Student: The site has a phenylalanine on a loop, between a helix and a strand that both carry aspartates. It belongs to a DUF4258 domain-containing protein from Deinococcus, and the binder is an antibody Fv, numbered sequentially along each chain.

Target: MNAAFDFTTEAVLDWEIEQIHRALDQGQLLFSRHALNELFNDALTEDEALDAISFYDHVSKDFPNNEQGRAAGINFEQTVERGTLRVKVGWRGNYLVITSMIL

Starting antibody: VH: QVQLVESGGGVVQPGRSLRLSCAASGFTFSDYNMHWVRQAPGKGLEWVAIILLYVNKKYYADSVKGRFTISRDNSKNTLHLQMNSLRAEDTAIYYCARETHRQSGNTISPTGLVWGQGTTVTVSS VL: QSVLTQPPSVSEAPRQRVTISCSGSSSKIARLSINWYQQFPGKAPKLLIYYDNERPSGVSDRFSGSKSGTSASLAISGLQSEDEAYYYCAARDSGLKRWVFGGGTKLTVL

The two are predicted to dock like this:
């Protein structure tokens, strides 16, 4: 499979998660400037965001042009003391954390 | 079908070491966080340690921190628990466990643990 | 020490209904999903209930779970002798990256 995500199916596929986790394990999962600003504003570290990708409570897929207006990618959500941390991984030639927020 | 088979238990004196292993099959081992959970004779379940799937990040119960080391070998689909400076209170059945998931629409969520059959460690003089 | 408290034992006659409680001392229990595990002597635990009240495929509907505030309950209706086992409540605490277990409840069918 040459695509980073399969947007022809609603389900989050095991291989989609596997590819993100492989990038994470290899230290190749970068953060966009936007995601870094969000972490700073919420007083969160990059490591706390990466933990959500590993030890999540929910993983969900956002499609291009979804009804919610959210960027396409895979969301990893983790319940933390302050609420729910949502970390979105997208693709720009490599996997990239594109958003990070406390819900 | 998911299978987890623990081994390496035995009888040892206090202060000695043991290394437990867990052979995993029926799933892509490297994609899962893995746990050890123990149960002392006649007692309840006690969570011991987790190894996360990335960079081998690890967390331990306070009762074993500094003495036990969890590790994994993804090429052999094995999980390990190195137990040093063993004490009588470490006597227990040790279970290897993996999280279970469910798919609901476009969401995947963890639901619980699937367990091996356990291996027995007895620490006595 | 356990943050989830269960009675050490409960008993009830065959074909009756029994309830096993699981309570916490903090609002964290209210926010966490509660699981229930069944364990027969010499066997590994088996998942009966997740997300407070959901049953995995293959688990009888005689088992049901509920949660209110900081207290959760497992109910077993139509008790059978093969229901004699230990029952554990548990929670996945993703912030602490660990599972927390109650002390366990021994069910005796009279």
């Amino acid at each position: 499979m040459n695509a980073a995500f399969d947007f022809t199916t609603e389900a989050v596929l095991d291989w989609e998660i596997e590819q993100i986790h492989r990038a994470l394990d290899q230290g190749q999962l970068l953060f966009s400037r936007h995601a870094l600003n969000e972490l700073f504003n919420d007083a969160l570290t990059e490591d706390e965001a990466l933990d959500a990708i590993s030890f999540y409570d929910h993983v969900s897929k956002d499609f291009p042009n979804n009804e919610q207006g959210r960027a396409a990618g895979i969301n990893f959500e983790q319940t933390v003391e302050r609420g729910t941390l949502r970390v979105k991984v997208g693709w720009r030639g490599n996997y990239l954390v594109i958003t990070s927020m406390i819900l | 079908q998911v299978q987890l088979v623990e081994s390496g238990g035995g009888v040892v004196q206090p202060g000695r070491s043991l290394r437990l292993s867990c052979a995993a099959s029926g799933f892509t081992f490297s994609d899962y966080n893995m746990h050890w959970v123990r149960q002392a004779p006649g007692k309840g379940l006690e969570w011991v340690a987790i190894i996360l799937l990335y960079v081998n990040k690890k967390y331990y119960a306070d009762s074993v921190k500094g003495r036990f080391t969890i590790s994994r070998d993804n090429s052999k689909n094995t999980l390990h628990l190195q137990m040093n400076s063993l004490r009588a209170e470490d006597t227990a059945i040790y279970y290897c466990a993996r999280e279970t998931h469910r798919q609901s629409g476009n969401t995947i969520s963890p639901t619980g643990l699937v367990w091996g059959q356990g291996t027995t460690v007895t620490v006595s003089s | 020490q356990s943050v989830l408290t269960q009675p050490p034992s409960v008993s009830e006659a065959p074909r009756q209904r029994v309830t096993i409680s699981c309570s916490g001392s903090s609002s964290k229990i209210a926010r966490l999903s509660i699981n229930w595990y069944q364990q027969f002597p010499g066997k590994a635990p088996k998942l009966l209930i997740y997300y407070d009240n959901e049953r995995p495929s293959g688990v009888s509907d005689r088992f049901s779970g509920s949660k209110s505030g900081t207290s959760a309950s497992l109910a077993i209706s139509g008790l059978q002798s093969e229901d004699e086992a230990y029952y554990y409540c548990a929670a996945r605490d993703s912030g602490l990256k660990r599972w927390v277990f109650g002390g366990g409840t021994k069910l005796t069918v009279l």

How do we judge a substitution?

Tutor: We compare each variant with the current lead, initially this antibody. Structures and outcomes alike come from a model's predictions, with nothing measured.

Student: What's the predicted outcome of light-chain S94->T, in CDR-L3?

Tutor: A large reduction. The serine lies against that phenylalanine, target F55, and hydrogen-bonds to D57, Q78 and T79. Threonine keeps the hydroxyl, yet yields no reliable pose. Its extra methyl may not fit.

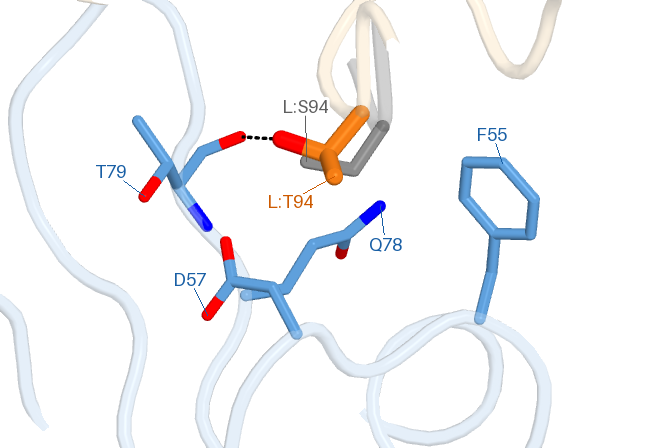
Light-chain S94->T by target F55, D57, Q78 and T79, with the old side chain gray, the new one orange and target residues blue. Throughout, dashed lines are the polar contacts of just the one model drawn; the discussion ignores those that don't recur across predictions.

Student: With heavy-chain L52->R, in CDR-H2, is binding tightened or loosened?

Tutor: Neither, by the prediction. Arginine preserves leucine's packing on target S54 and F55, adding a salt bridge to D51 and a hydrogen bond to S54. The cost of shedding water may offset those gains. Leucine stays.

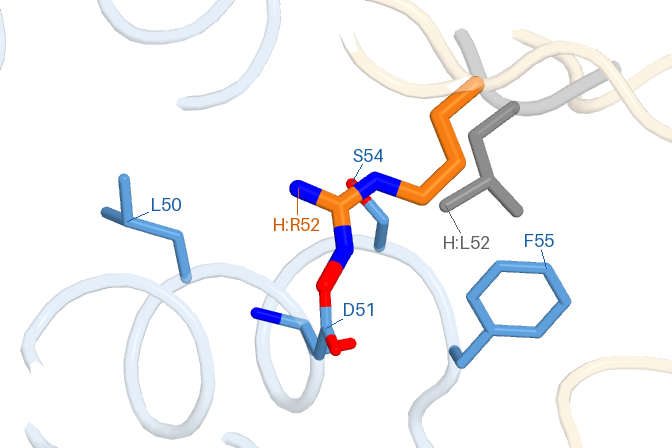
Heavy-chain L52->R by target D51, S54 and F55.

Student: After heavy-chain N106->F together with light-chain K97->R, does binding go down?

Tutor: Yes, the model has it falling sharply. In CDR-H3, N106 touches target E10 and hydrogen-bonds to the K61 backbone. In CDR-L3, K97 rests on F55 and forms a salt bridge with D51. The variant has no dependable pose, and either substitution could be responsible.

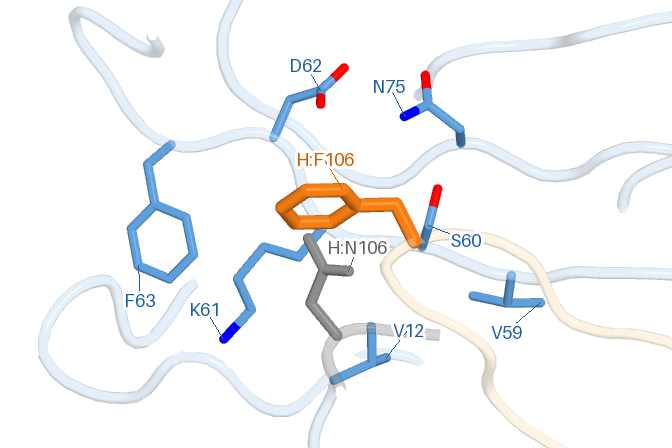
Heavy-chain N106->F, overlaid on the earlier pose, by target V59, S60 and K61.

Student: Where does light-chain R92->A stand relative to the current lead?

Tutor: Far behind in predicted binding. This CDR-L3 arginine packs against target F55, hydrogen-bonds to the Y56 backbone and pairs with D57. Alanine has neither the reach nor the charge, which probably explains why no clear pose emerges.

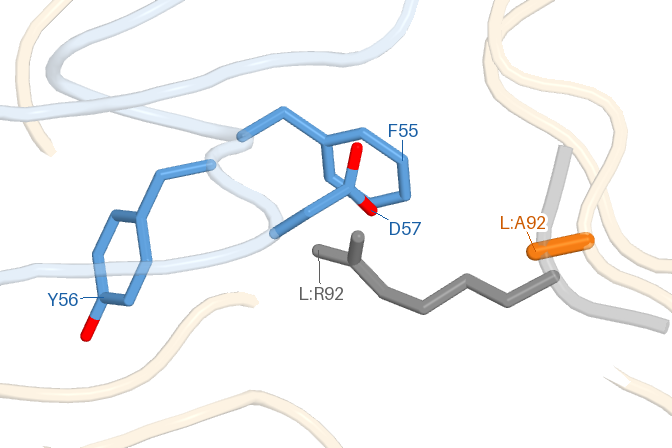
Light-chain R92->A, overlaid on the earlier pose, by target F55, Y56 and D57.

Student: Does heavy-chain T107->M, in CDR-H3, make a worse binder?

Tutor: Yes, it's expected to be much worse. Threonine sits against H58 and S60 on the target strand, while methionine leaves the pose uncertain. A short, branched residue may suit this stretch better.

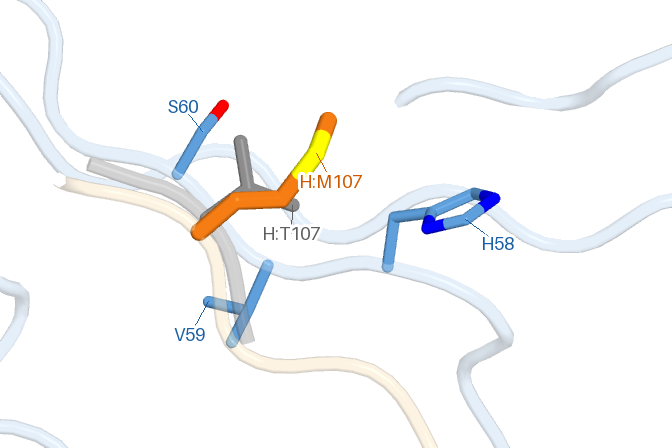
Heavy-chain T107->M by target H58, V59 and S60.

Student: Light-chain G95->Y, in CDR-L3: gain, loss or wash?

Tutor: A predicted loss. Glycine only grazes target T79. Tyrosine adds a backbone hydrogen bond there, packs on V80 and E81, and hydrogen-bonds to E81. Those contacts don't explain the decline; perhaps the loop needs glycine's flexibility.

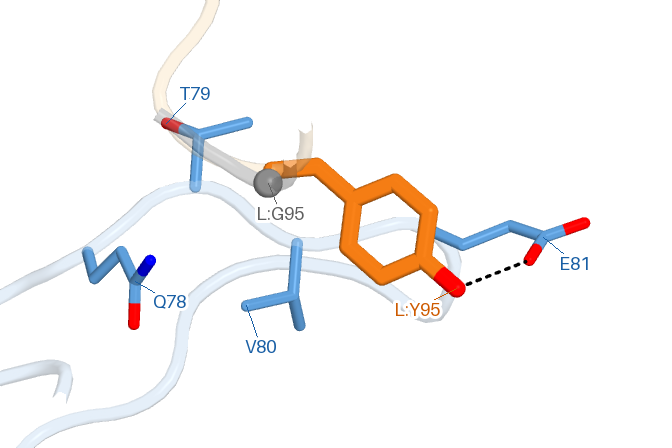
Light-chain G95->Y by target T79, V80 and E81.

Student: What comes of heavy-chain V55->N, in CDR-H2?

Tutor: A steep reduction in modelled binding. Valine just brushes target L24 and D25, yet asparagine gives no trustworthy pose. So little contact hardly accounts for that, though valine might support the loop's shape.

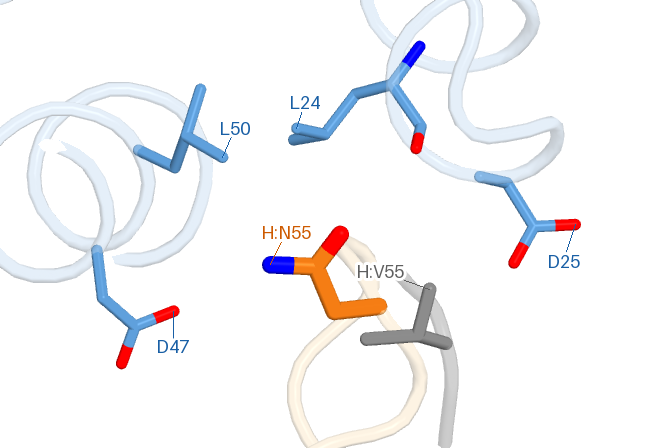
Heavy-chain V55->N, overlaid on the earlier pose, by target L24 and D25.

Student: Does heavy-chain T107->F tighten or loosen binding?

Tutor: It's predicted to loosen it greatly. With an aromatic ring replacing threonine against target H58 and S60, the model cannot settle on a complex. As with methionine, bulk may be the trouble.

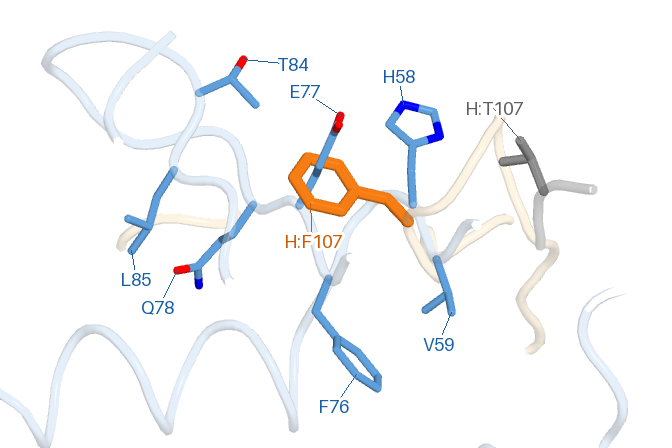
Heavy-chain T107->F, overlaid on the earlier pose, by target H58, V59 and F76.

Student: And does binding drop with heavy-chain T107->E?

Tutor: Yes, heavily, in the prediction. Glutamate gives no firm pose beside target H58 and S60 either. Greasy, aromatic and acidic replacements all fare poorly, suggesting that threonine's compact shape matters. We keep the starting antibody.

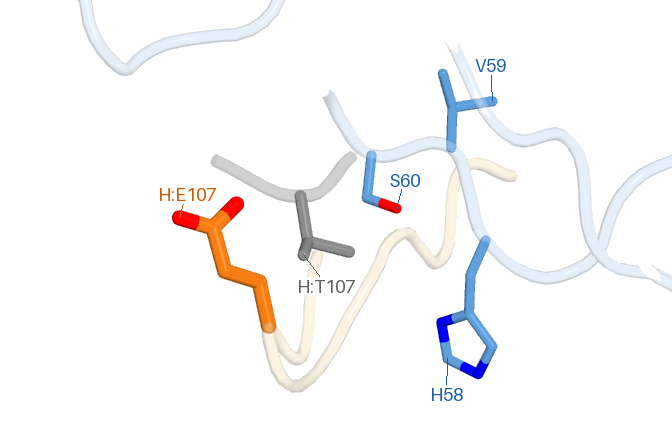
Heavy-chain T107->E, overlaid on the earlier pose, by target H58, V59 and S60.

Student: Where does heavy-chain L53->Y, in CDR-H2, stand?

Tutor: Ahead in predicted binding, so it becomes the current lead. Both side chains pack on H21 in a target helix. Elsewhere, light-chain R31 gains hydrogen bonds to the V80 and E81 backbone, while heavy-chain N33 loses its bond to S54 and heavy-chain K57 its salt bridge to D47. The benefit may come from that resettling.

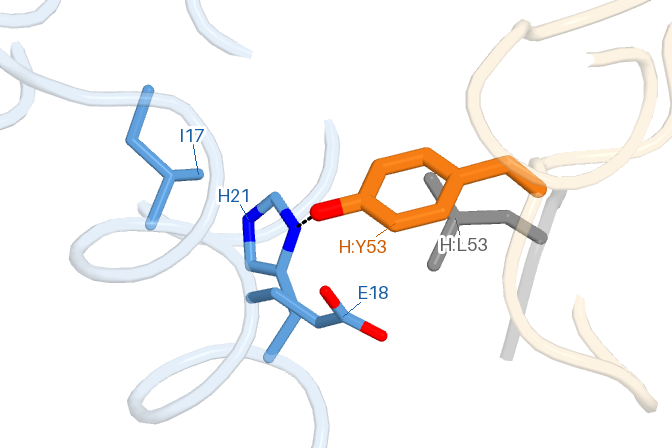
Heavy-chain L53->Y by target I17, E18 and H21, with the old binder overlaid on the new pose.

Student: Is the binder worse after heavy-chain S109->A, in CDR-H3?

Tutor: Yes, it's computed to bind worse. Serine hydrogen-bonds to target H58, whereas alanine merely touches it. Heavy-chain Y54 gains a bond to the E18 backbone, apparently too little to replace the hydroxyl. Serine stays.

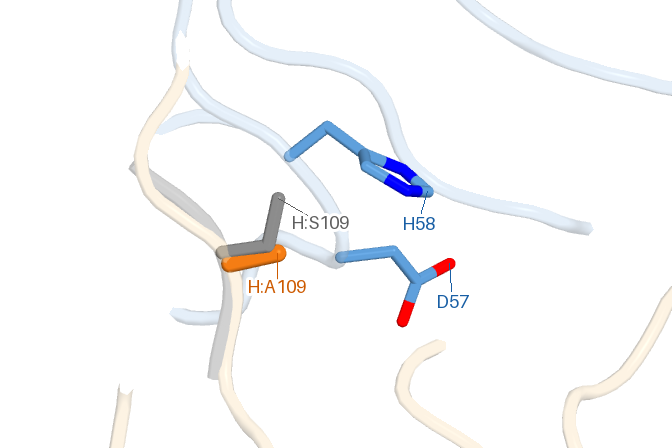
Heavy-chain S109->A by target D57 and H58.

Student: Heavy-chain N33->E with heavy-chain I108->L: gain, loss or wash?

Tutor: A predicted gain, and both are carried forward. In CDR-H1, N33 has no stable contact by now, and glutamate only skims target S54. In CDR-H3, leucine retains isoleucine's backbone pairing with V59 but loses its packing on V12 and V59. The contacts don't explain the gain, and neither substitution can be credited alone.

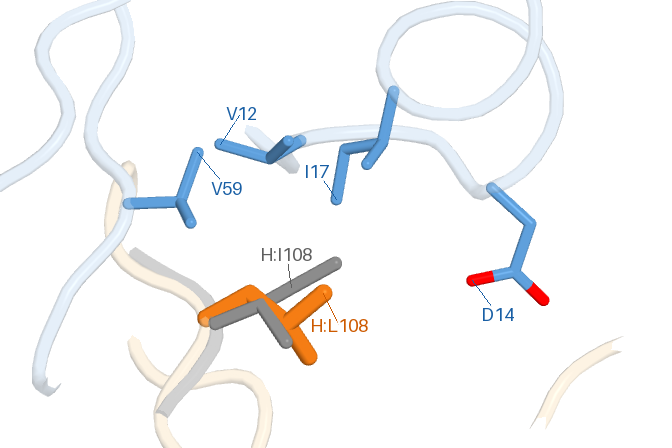
Heavy-chain I108->L by target V12, I17 and V59.

Student: What's the outcome of heavy-chain L52->E?

Tutor: A large predicted reduction. Leucine covers target S54 and F55, and glutamate produces no convincing pose. Since arginine was tolerated here, the likely problem is negative charge near target D51.

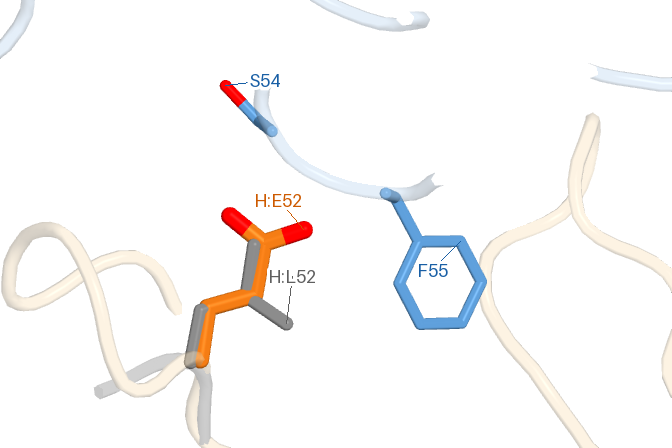
Heavy-chain L52->E, overlaid on the earlier pose, by target S54 and F55.

Student: With light-chain R92->L and S94->P together, is binding tighter or looser?

Tutor: Much looser, the model suggests, with no assured pose. The pair removes both the salt bridge and the hydroxyl directed at target D57, and proline constrains a backbone that bonds to Q78. We can't apportion the damage.

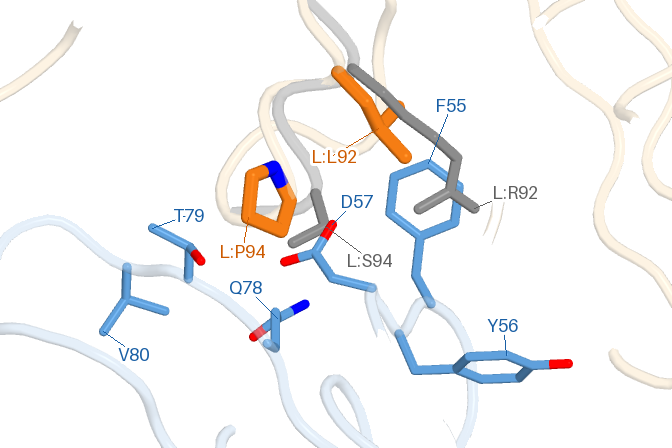
Light-chain R92->L and S94->P, overlaid on the earlier pose, by target F55, D57 and Q78.

Student: Does binding go down with light-chain R92->P by itself?

Tutor: Yes, it's predicted to fall a long way. The antibody adopts a different pose, and proline makes no lasting contact where arginine held target F55, Y56 and D57. As with alanine, losing that long, charged side chain seems costly.

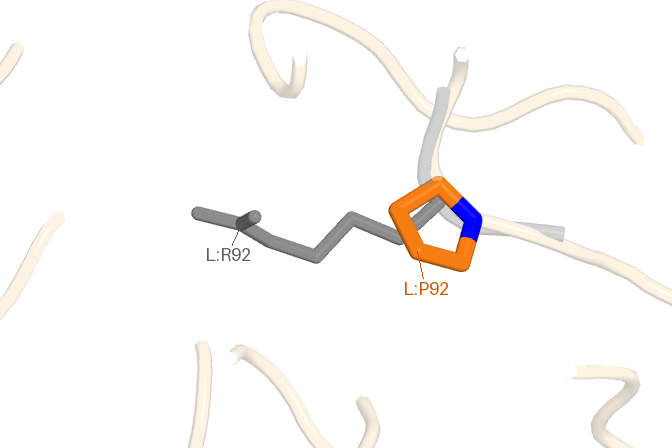
Light-chain R92->P, with the old binder overlaid on the new pose and no target residue close enough to draw.

Student: Where does heavy-chain Y53->G stand against the current lead?

Tutor: Ahead, as modelled, and it takes over. Tyrosine by now hydrogen-bonds to target H21, and glycine has no steady contact. However, heavy-chain V55 now packs on H21, heavy-chain N56 makes a backbone hydrogen bond to D25, and heavy-chain D31 touches D14. Glycine may let CDR-H2 settle against the helix, so the position seems to matter through its neighbours.

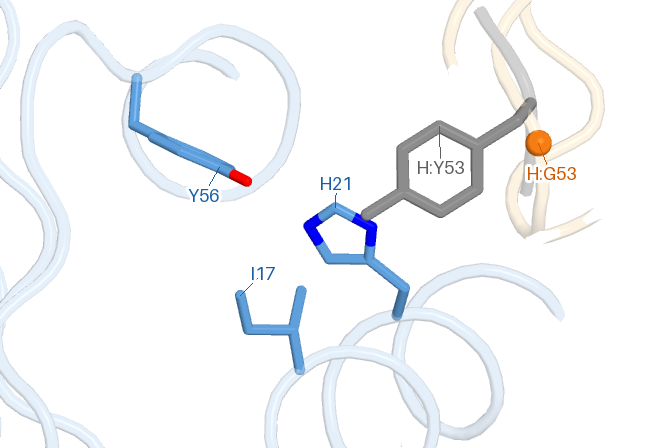
Heavy-chain Y53->G by target I17, H21 and Y56.

Student: Is heavy-chain P110->V, in CDR-H3, a worse binder?

Tutor: No, it's expected to bind better, and we keep it. Proline packs on target Y56 and D57 but lacks a backbone NH. Valine still touches Y56 and forms a backbone hydrogen bond with D57, plausibly extending the pairing along the strand. Light-chain S94 also regains a bond to the T79 backbone.

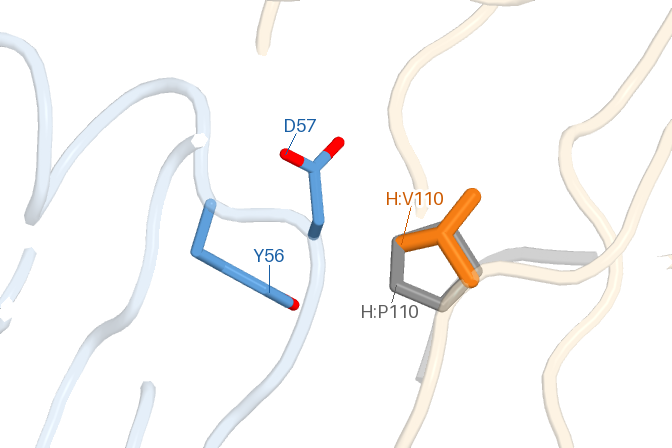
Heavy-chain P110->V by target Y56 and D57.

Student: Heavy-chain D31->S, in CDR-H1: gain, loss or wash?

Tutor: A predicted wash, so aspartate stays. Serine removes a negative charge near target D14 and E18 but gives up most of the D14 contact. Heavy-chain K57 gains packing on F55, while light-chain S94 loses its T79 bond. These effects may cancel.

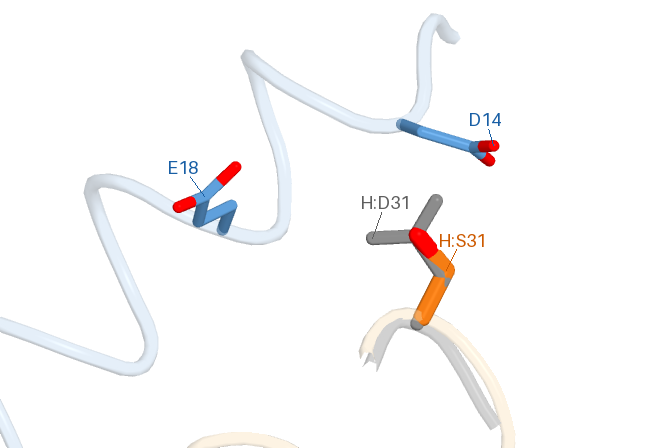
Heavy-chain D31->S by target D14 and E18.

Student: Which design is best overall?

Tutor: The one with heavy-chain N33->E, L53->G, I108->L and P110->V and an unchanged light chain. It is predicted to bind far better than the start, with a confidently modelled interface.

Final antibody: VH: QVQLVESGGGVVQPGRSLRLSCAASGFTFSDYEMHWVRQAPGKGLEWVAIILGYVNKKYYADSVKGRFTISRDNSKNTLHLQMNSLRAEDTAIYYCARETHRQSGNTLSVTGLVWGQGTTVTVSS VL: QSVLTQPPSVSEAPRQRVTISCSGSSSKIARLSINWYQQFPGKAPKLLIYYDNERPSGVSDRFSGSKSGTSASLAISGLQSEDEAYYYCAARDSGLKRWVFGGGTKLTVL

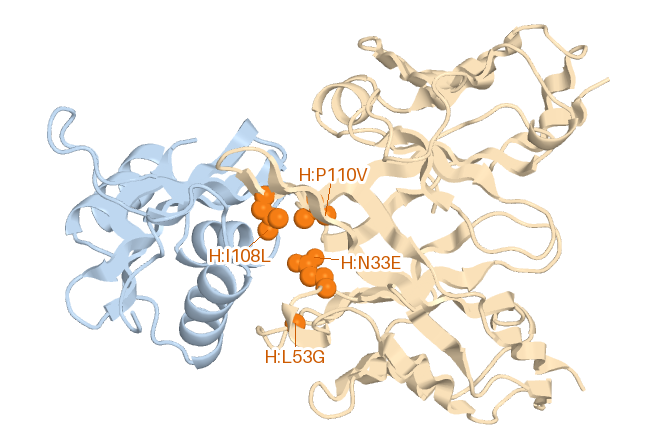
The final complex, with the target pale blue, the binder pale orange and side chains that differ from the start as orange spheres.

Student: So what does this target want from a binder?

Tutor: The predictions favor surrounding target F55 with hydrophobic heavy-chain I50 and L52, and meeting the nearby aspartates with positive charges: light-chain R92 for D57, and heavy-chain K57 and light-chain K97 for D51. Light-chain 94 suits a small serine, with glycine beside it.

Along the target strand, they favor backbone pairing from heavy-chain 106, 108 and 110 to K61, V59 and D57, with a compact threonine at 107 and a hydroxyl at 109 for H58. Against the helix bearing H21, they favor heavy-chain glycine at 53 and valine at 55.

They disfavor acid at heavy-chain 52, longer side chains at heavy-chain 107, proline at heavy-chain 110, extra bulk at light-chain 94 or 95, and any loss of light-chain R92.